Designing an antibody Fv against a VapC family toxin

The target is a type II toxin-antitoxin system VapC family toxin from the Terrabacteria group, possibly one domain of it: MKLLLDTHSLIWFLSGDLRLSFPARQLIEDTNNERFVSIASLWEIAIKVSIGKLQLHRPFEELFSTNSSLTVLSC

The starting Fv, numbered sequentially along each chain: VH: EVQLVESGGGLVQPGGSLRLSCAASGFTYDYSYTHWVRQAPGKGLEWVASIYPSDGYTSYADSVKGRFTISADTSKNTAYLQMNSLRAEDTAVYYCARNLGYYMAYWGQGTLVTVSS VL: DIQMTQSPSSLSASVGDRVTITCRASQSIYKYLAWYQQKPGKAPKLLIYSASTLQSGVPSRFSGSRSGTDFTLTISSLQPEDFATYYCQQGLNLPLTFGQGTKVEIK

All structures and binding changes here come from a computational model, not from measurement.

1. For binding to the target, is heavy-chain L100D with light-chain L92N an upgrade or a downgrade? Prediction: a downgrade. In CDR-H3, L100 lies against target loop residues Q55, L56 and H57; in CDR-L3, L92 meets the target's helical F22. The variant has no reliable pose. Polar replacements may suit these spots poorly, but neither mutation can be blamed individually, and the starting design remains the current lead.

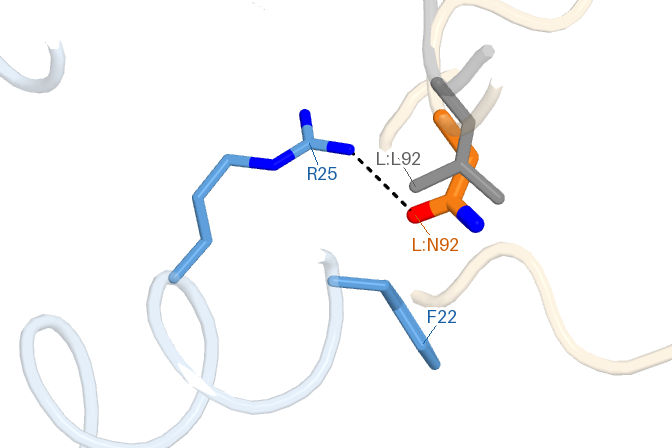
Light-chain L92N near target F22 and R25, with the old side chain gray, the new one orange and target residues blue. Throughout, dashed lines are the polar contacts of just the one model drawn; the discussion ignores those that don't recur across predictions.

2. Does light-chain N93F gain or lose affinity compared with the current lead? Prediction: neither; affinity is about conserved. This CDR-L3 asparagine only grazes target L18 and R25, and phenylalanine finds no lasting partner. Elsewhere, light-chain K31 gains a salt bridge to target E29, while heavy-chain contacts with target D17 and H57 thin out. The mutation is not kept.

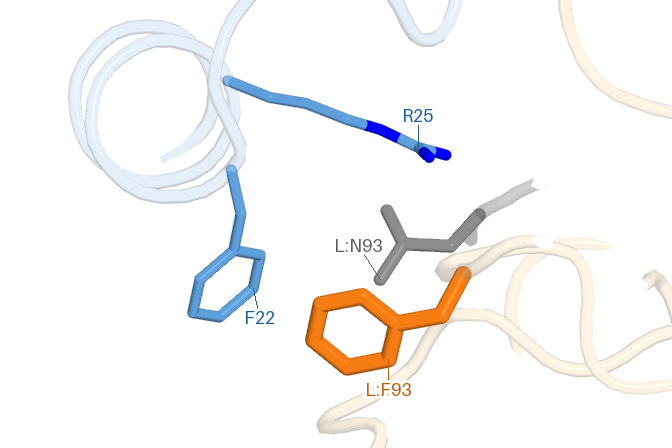
Light-chain N93F near target F22 and R25.

3. What's the binding verdict on light-chain Y32W? Prediction: unfavorable, with weaker binding. The CDR-L1 tyrosine rests against target F22 and R25 and hydrogen-bonds to target E29. Tryptophan is bulkier and lacks the hydroxyl, so it probably fits this helical surface less well, though its pose is too uncertain to tell. Y32 stays.

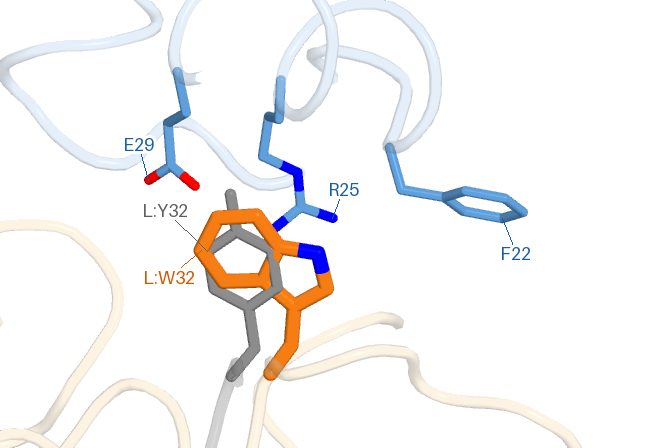
Light-chain Y32W near target F22, R25 and E29.

4. Does heavy-chain F27Q with Y102V enhance binding? Prediction: no, it reduces binding. F27 in CDR-H1 only brushes target G52, whereas Y102 in CDR-H3 covers target G16, D17, L18 and R25. The variant cannot be placed with confidence. Valine's short reach is a plausible cause, but losing F27 could also unsettle CDR-H1. Both are dropped.

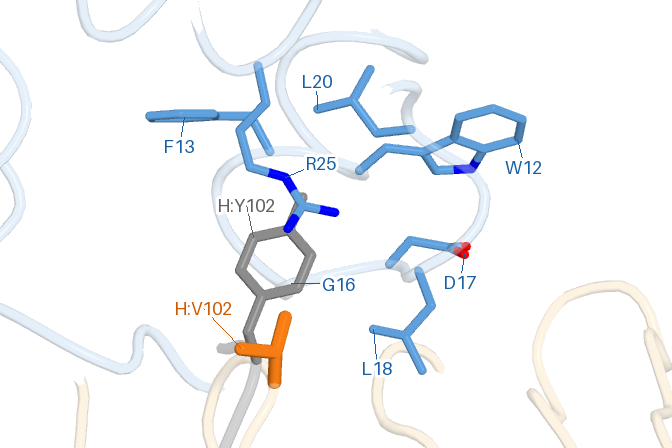
Heavy-chain Y102V near target G16, D17, L18 and R25.

5. Is heavy-chain D30K with L100K harmful or helpful to the complex? Prediction: very harmful. D30 in CDR-H1 forms a salt bridge and a backbone hydrogen bond with target K53, so lysine would bring like charges together. L100K also puts a charge where leucine nestles against the target loop. Either could contribute, but no dependable pose emerges, and both are dropped.

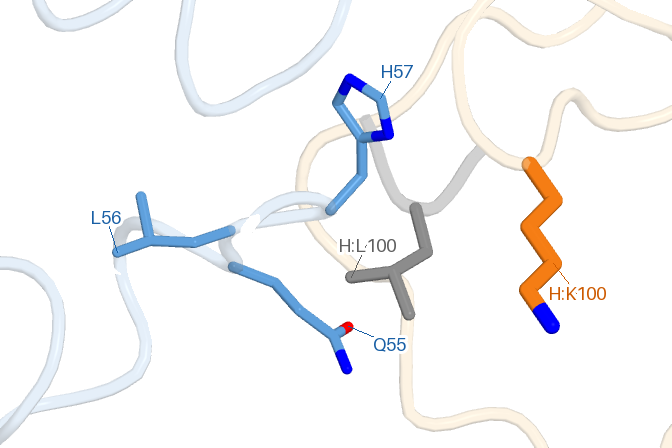
Heavy-chain L100K near target Q55, L56 and H57.

6. Is heavy-chain Y52R with light-chain L92Q an upgrade or a downgrade for binding? Prediction: a large downgrade. Y52 in CDR-H2 hydrogen-bonds to target S15 and lies against it and D17. Arginine gives up the aromatic ring and adds positive charge near target R19, while glutamine replaces the leucine beside target F22. With no trustworthy pose, the cause stays open. Neither is kept.

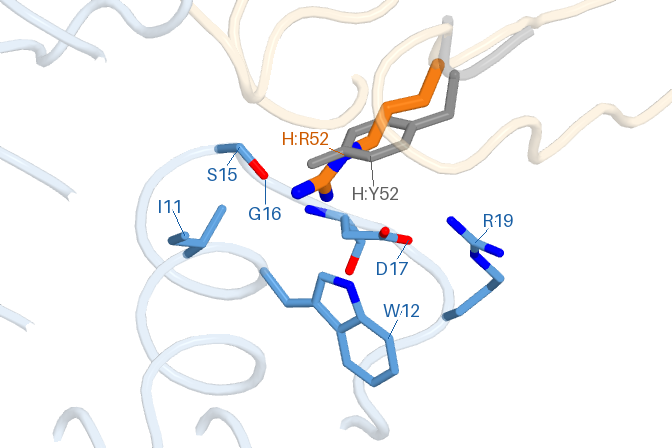
Heavy-chain Y52R, laid onto the earlier design's pose, near target S15, G16, D17 and R19.

7. Does heavy-chain L100T gain or lose affinity? Prediction: it loses affinity. This trial changes L100 alone, and the pose again becomes uncertain. Like aspartate and lysine, threonine is more polar than leucine, suggesting that target Q55, L56 and H57 favor a hydrophobic partner. That contact may also steady L100's backbone hydrogen bond to target H57. Leucine stays.

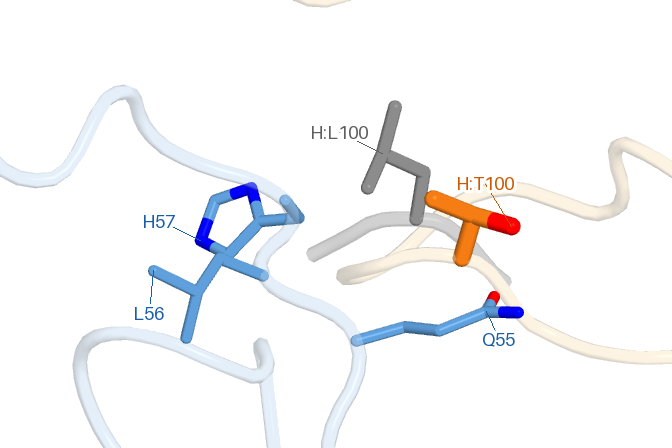
Heavy-chain L100T near target Q55, L56 and H57.

8. What's the binding verdict on heavy-chain Y31W with light-chain K31S? Prediction: unfavorable. Y31 in CDR-H1 sits among target I11, K48, K53 and L54, while K31 in CDR-L1 only skims target E29. Tryptophan may crowd its site, and serine removes a charge near the glutamate. The model settles on no clear pose, and both are dropped.

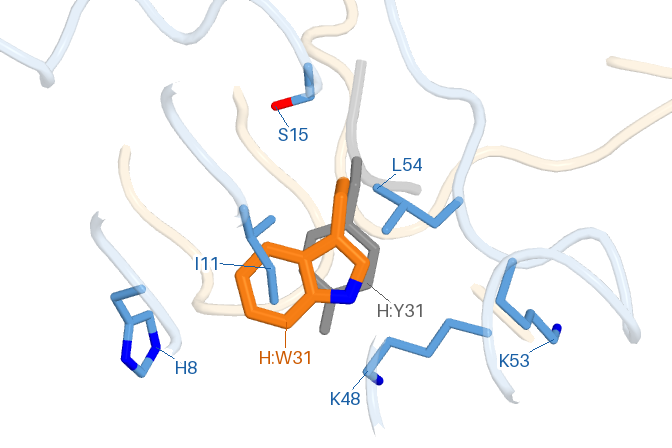
Heavy-chain Y31W near target I11, K48, K53 and L54.

9. Does heavy-chain Y52W with light-chain G91A enhance binding? Prediction: yes, it enhances binding. W52 loses tyrosine's hydrogen bond to target S15 but spreads across target S15, G16 and D17. A91 in CDR-L3, like glycine, hardly reaches target L18 and R25. Heavy-chain Y102 gains a hydrogen bond to the target F13 backbone, while heavy-chain Y33 and Y102 lose contacts with target D17. A broad ring may suit this surface, though the credit cannot be divided. The pair becomes the current lead.

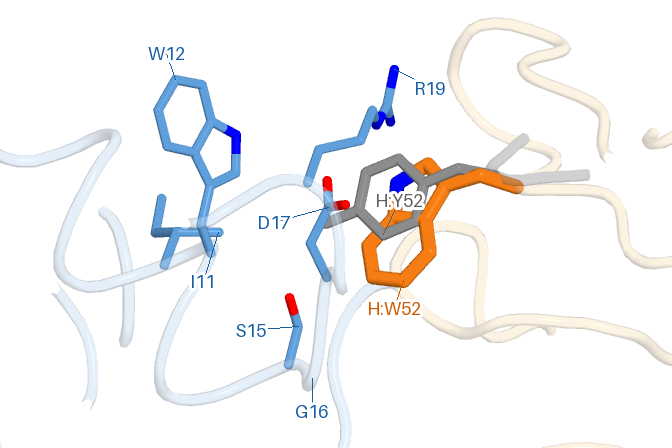
Heavy-chain Y52W near target S15, G16 and D17.

10. Is light-chain T53S with L92G harmful or helpful? Prediction: helpful. Position 53 in CDR-L2 has no stable target contact either way. G92 gives up contact with target F22 but keeps the backbone hydrogen bond to target R25. Light-chain Y30 now reaches target E29, and light-chain Q55 hydrogen-bonds to target H57. Leucine at 92 is therefore dispensable here, and glycine may let the loop settle in a way asparagine and glutamine do not, though each came with another mutation. Both join the current lead.

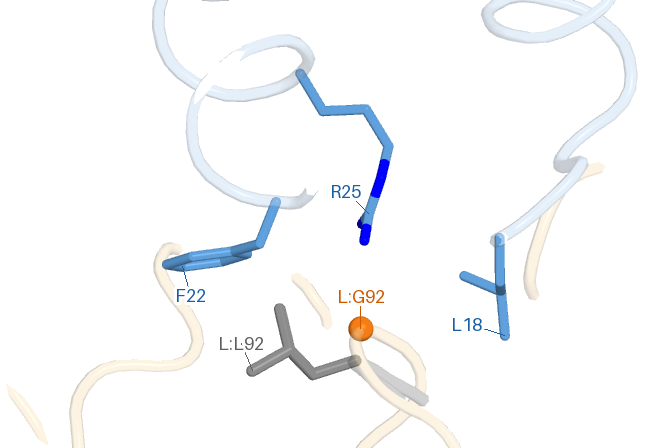
Light-chain L92G near target L18, F22 and R25.

11. Is light-chain K31H an upgrade or a downgrade for binding? Prediction: neither; a sideways move. In the current lead, K31 forms a salt bridge with target E29. Histidine instead leans against that glutamate and hydrogen-bonds to it, apparently an even trade. K31 stays.

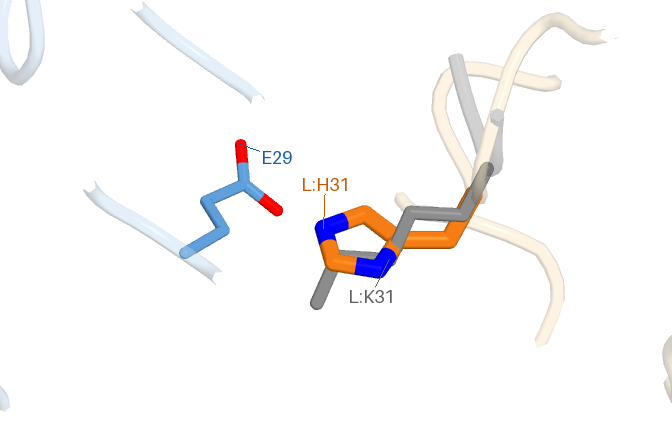
Light-chain K31H near target E29.

12. Does heavy-chain Y33I with Y57A gain or lose affinity? Prediction: it loses affinity. Y33 in CDR-H1 contacts target D17 and L18 and hydrogen-bonds to the L18 backbone; isoleucine has no hydroxyl and scarcely reaches the loop. In CDR-H2, alanine gives up most of Y57's contact with target R19. Heavy-chain W52 loses target S15 and G16, and heavy-chain Y102 loses its bond to target F13. New contacts with target D17 and R25 apparently fail to compensate, and both mutations are dropped.

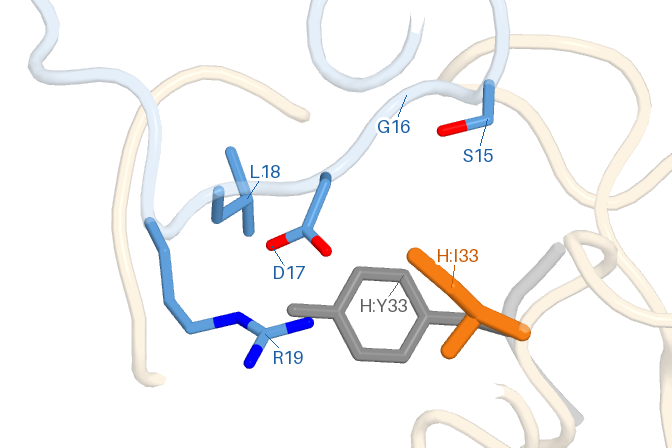
Heavy-chain Y33I near target S15, G16, D17, L18 and R19.

13. What's the binding verdict on heavy-chain P53L? Prediction: favorable, with stronger binding. Neither residue at this CDR-H2 position makes lasting contact with the target, but heavy-chain Y29 gains a backbone hydrogen bond to target G52. The effect seems indirect, perhaps through a shift in neighboring CDR-H1. P53L joins the current lead.

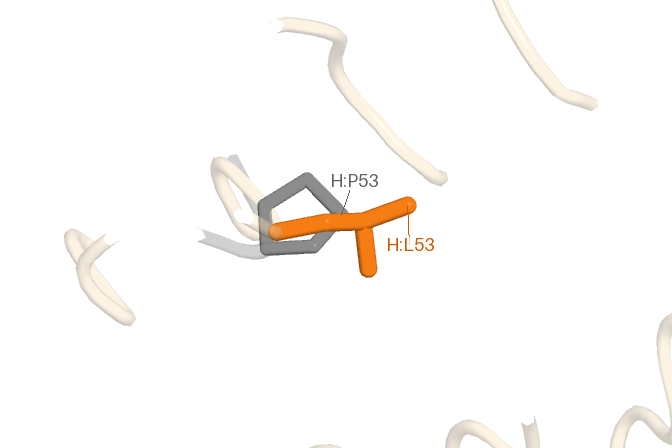
Heavy-chain P53L, with no target residue close enough to draw.

14. Does heavy-chain Y33H with light-chain A91M enhance binding? Prediction: no, it reduces binding. H33 preserves tyrosine's contact and backbone hydrogen bond with target L18. M91 bonds through its backbone to target R25, while light-chain G92 loses that bond. Light-chain L94 loses target L18, light-chain Y30 reaches target Q26, and heavy-chain Y102 swaps its hydrogen bond from target F13 to D17. Methionine may crowd CDR-L3, but these mixed changes give no clear explanation. Neither is kept.

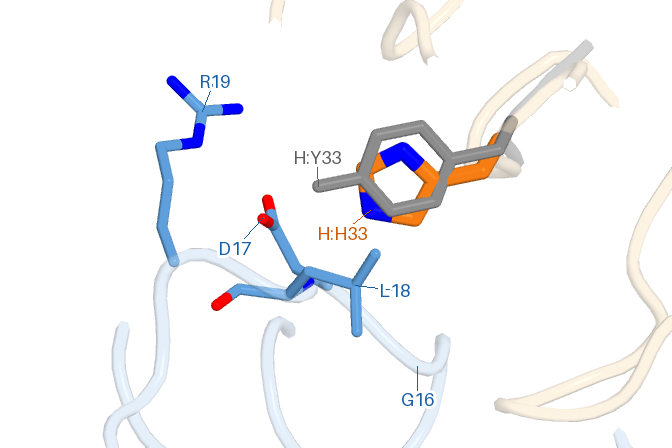
Heavy-chain Y33H near target G16, D17, L18 and R19.

15. Is light-chain L96Y harmful or helpful? Prediction: neither; roughly neutral. In the current lead, this CDR-L3 leucine only grazes target L18. Tyrosine makes fuller contact, yet that brings no clear predicted benefit, so L96 stays.

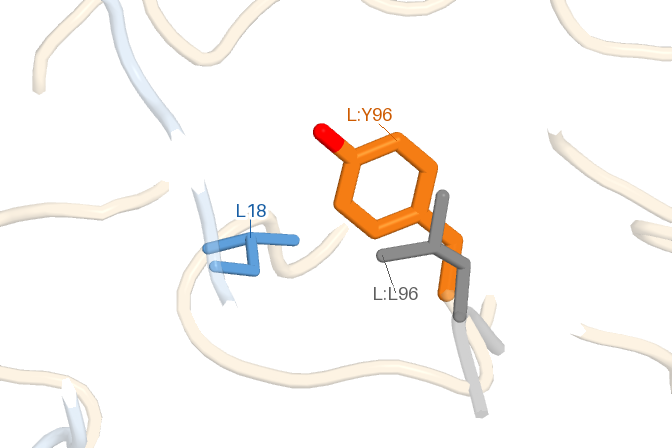
Light-chain L96Y near target L18.

The best design comes from trial 13 and carries heavy-chain Y52W and P53L with light-chain T53S, G91A and L92G. It is predicted to bind far better than the start, with moderate confidence in its interface.

Its sequence is: VH: EVQLVESGGGLVQPGGSLRLSCAASGFTYDYSYTHWVRQAPGKGLEWVASIWLSDGYTSYADSVKGRFTISADTSKNTAYLQMNSLRAEDTAVYYCARNLGYYMAYWGQGTLVTVSS VL: DIQMTQSPSSLSASVGDRVTITCRASQSIYKYLAWYQQKPGKAPKLLIYSASSLQSGVPSRFSGSRSGTDFTLTISSLQPEDFATYYCQQAGNLPLTFGQGTKVEIK

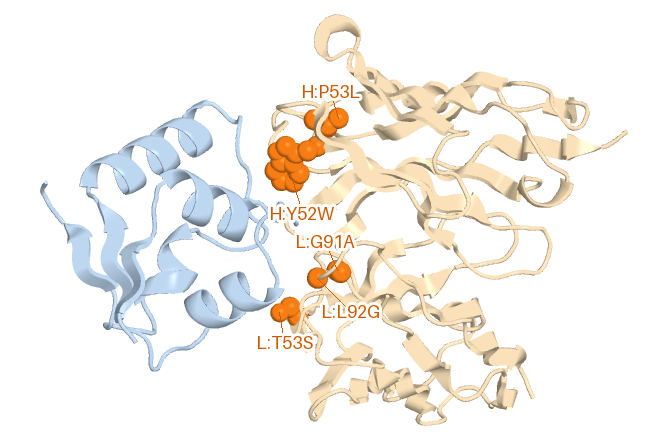
The final complex, with the target pale blue, the binder pale orange and side chains that differ from the start as orange spheres.

What does this target want from a binder? Along the target loop from G52 to H57, the predictions favor backbone hydrogen bonds from CDR-H1, an acidic heavy-chain D30 facing target K53, tyrosine at heavy-chain 31 and a hydrophobic heavy-chain L100. Across target S15 to R19, they favor aromatic heavy-chain Y33, W52, Y57 and Y102, with heavy-chain D55 pairing with target R19. On the helix bearing target F22, R25 and E29, they favor tyrosines at light-chain 30 and 32, and lysine or histidine at light-chain 31. Small residues at light-chain 91 and 92, and leucine just off the interface at heavy-chain 53, complete the favored design.

The predictions argue against polar or charged residues at heavy-chain 100 and tryptophan at light-chain 32. More tentatively, since these mutations came in pairs, they discourage positive charge at heavy-chain 30 or 52, tryptophan at heavy-chain 31, and shrinking the tyrosines at heavy-chain 33, 57 and 102.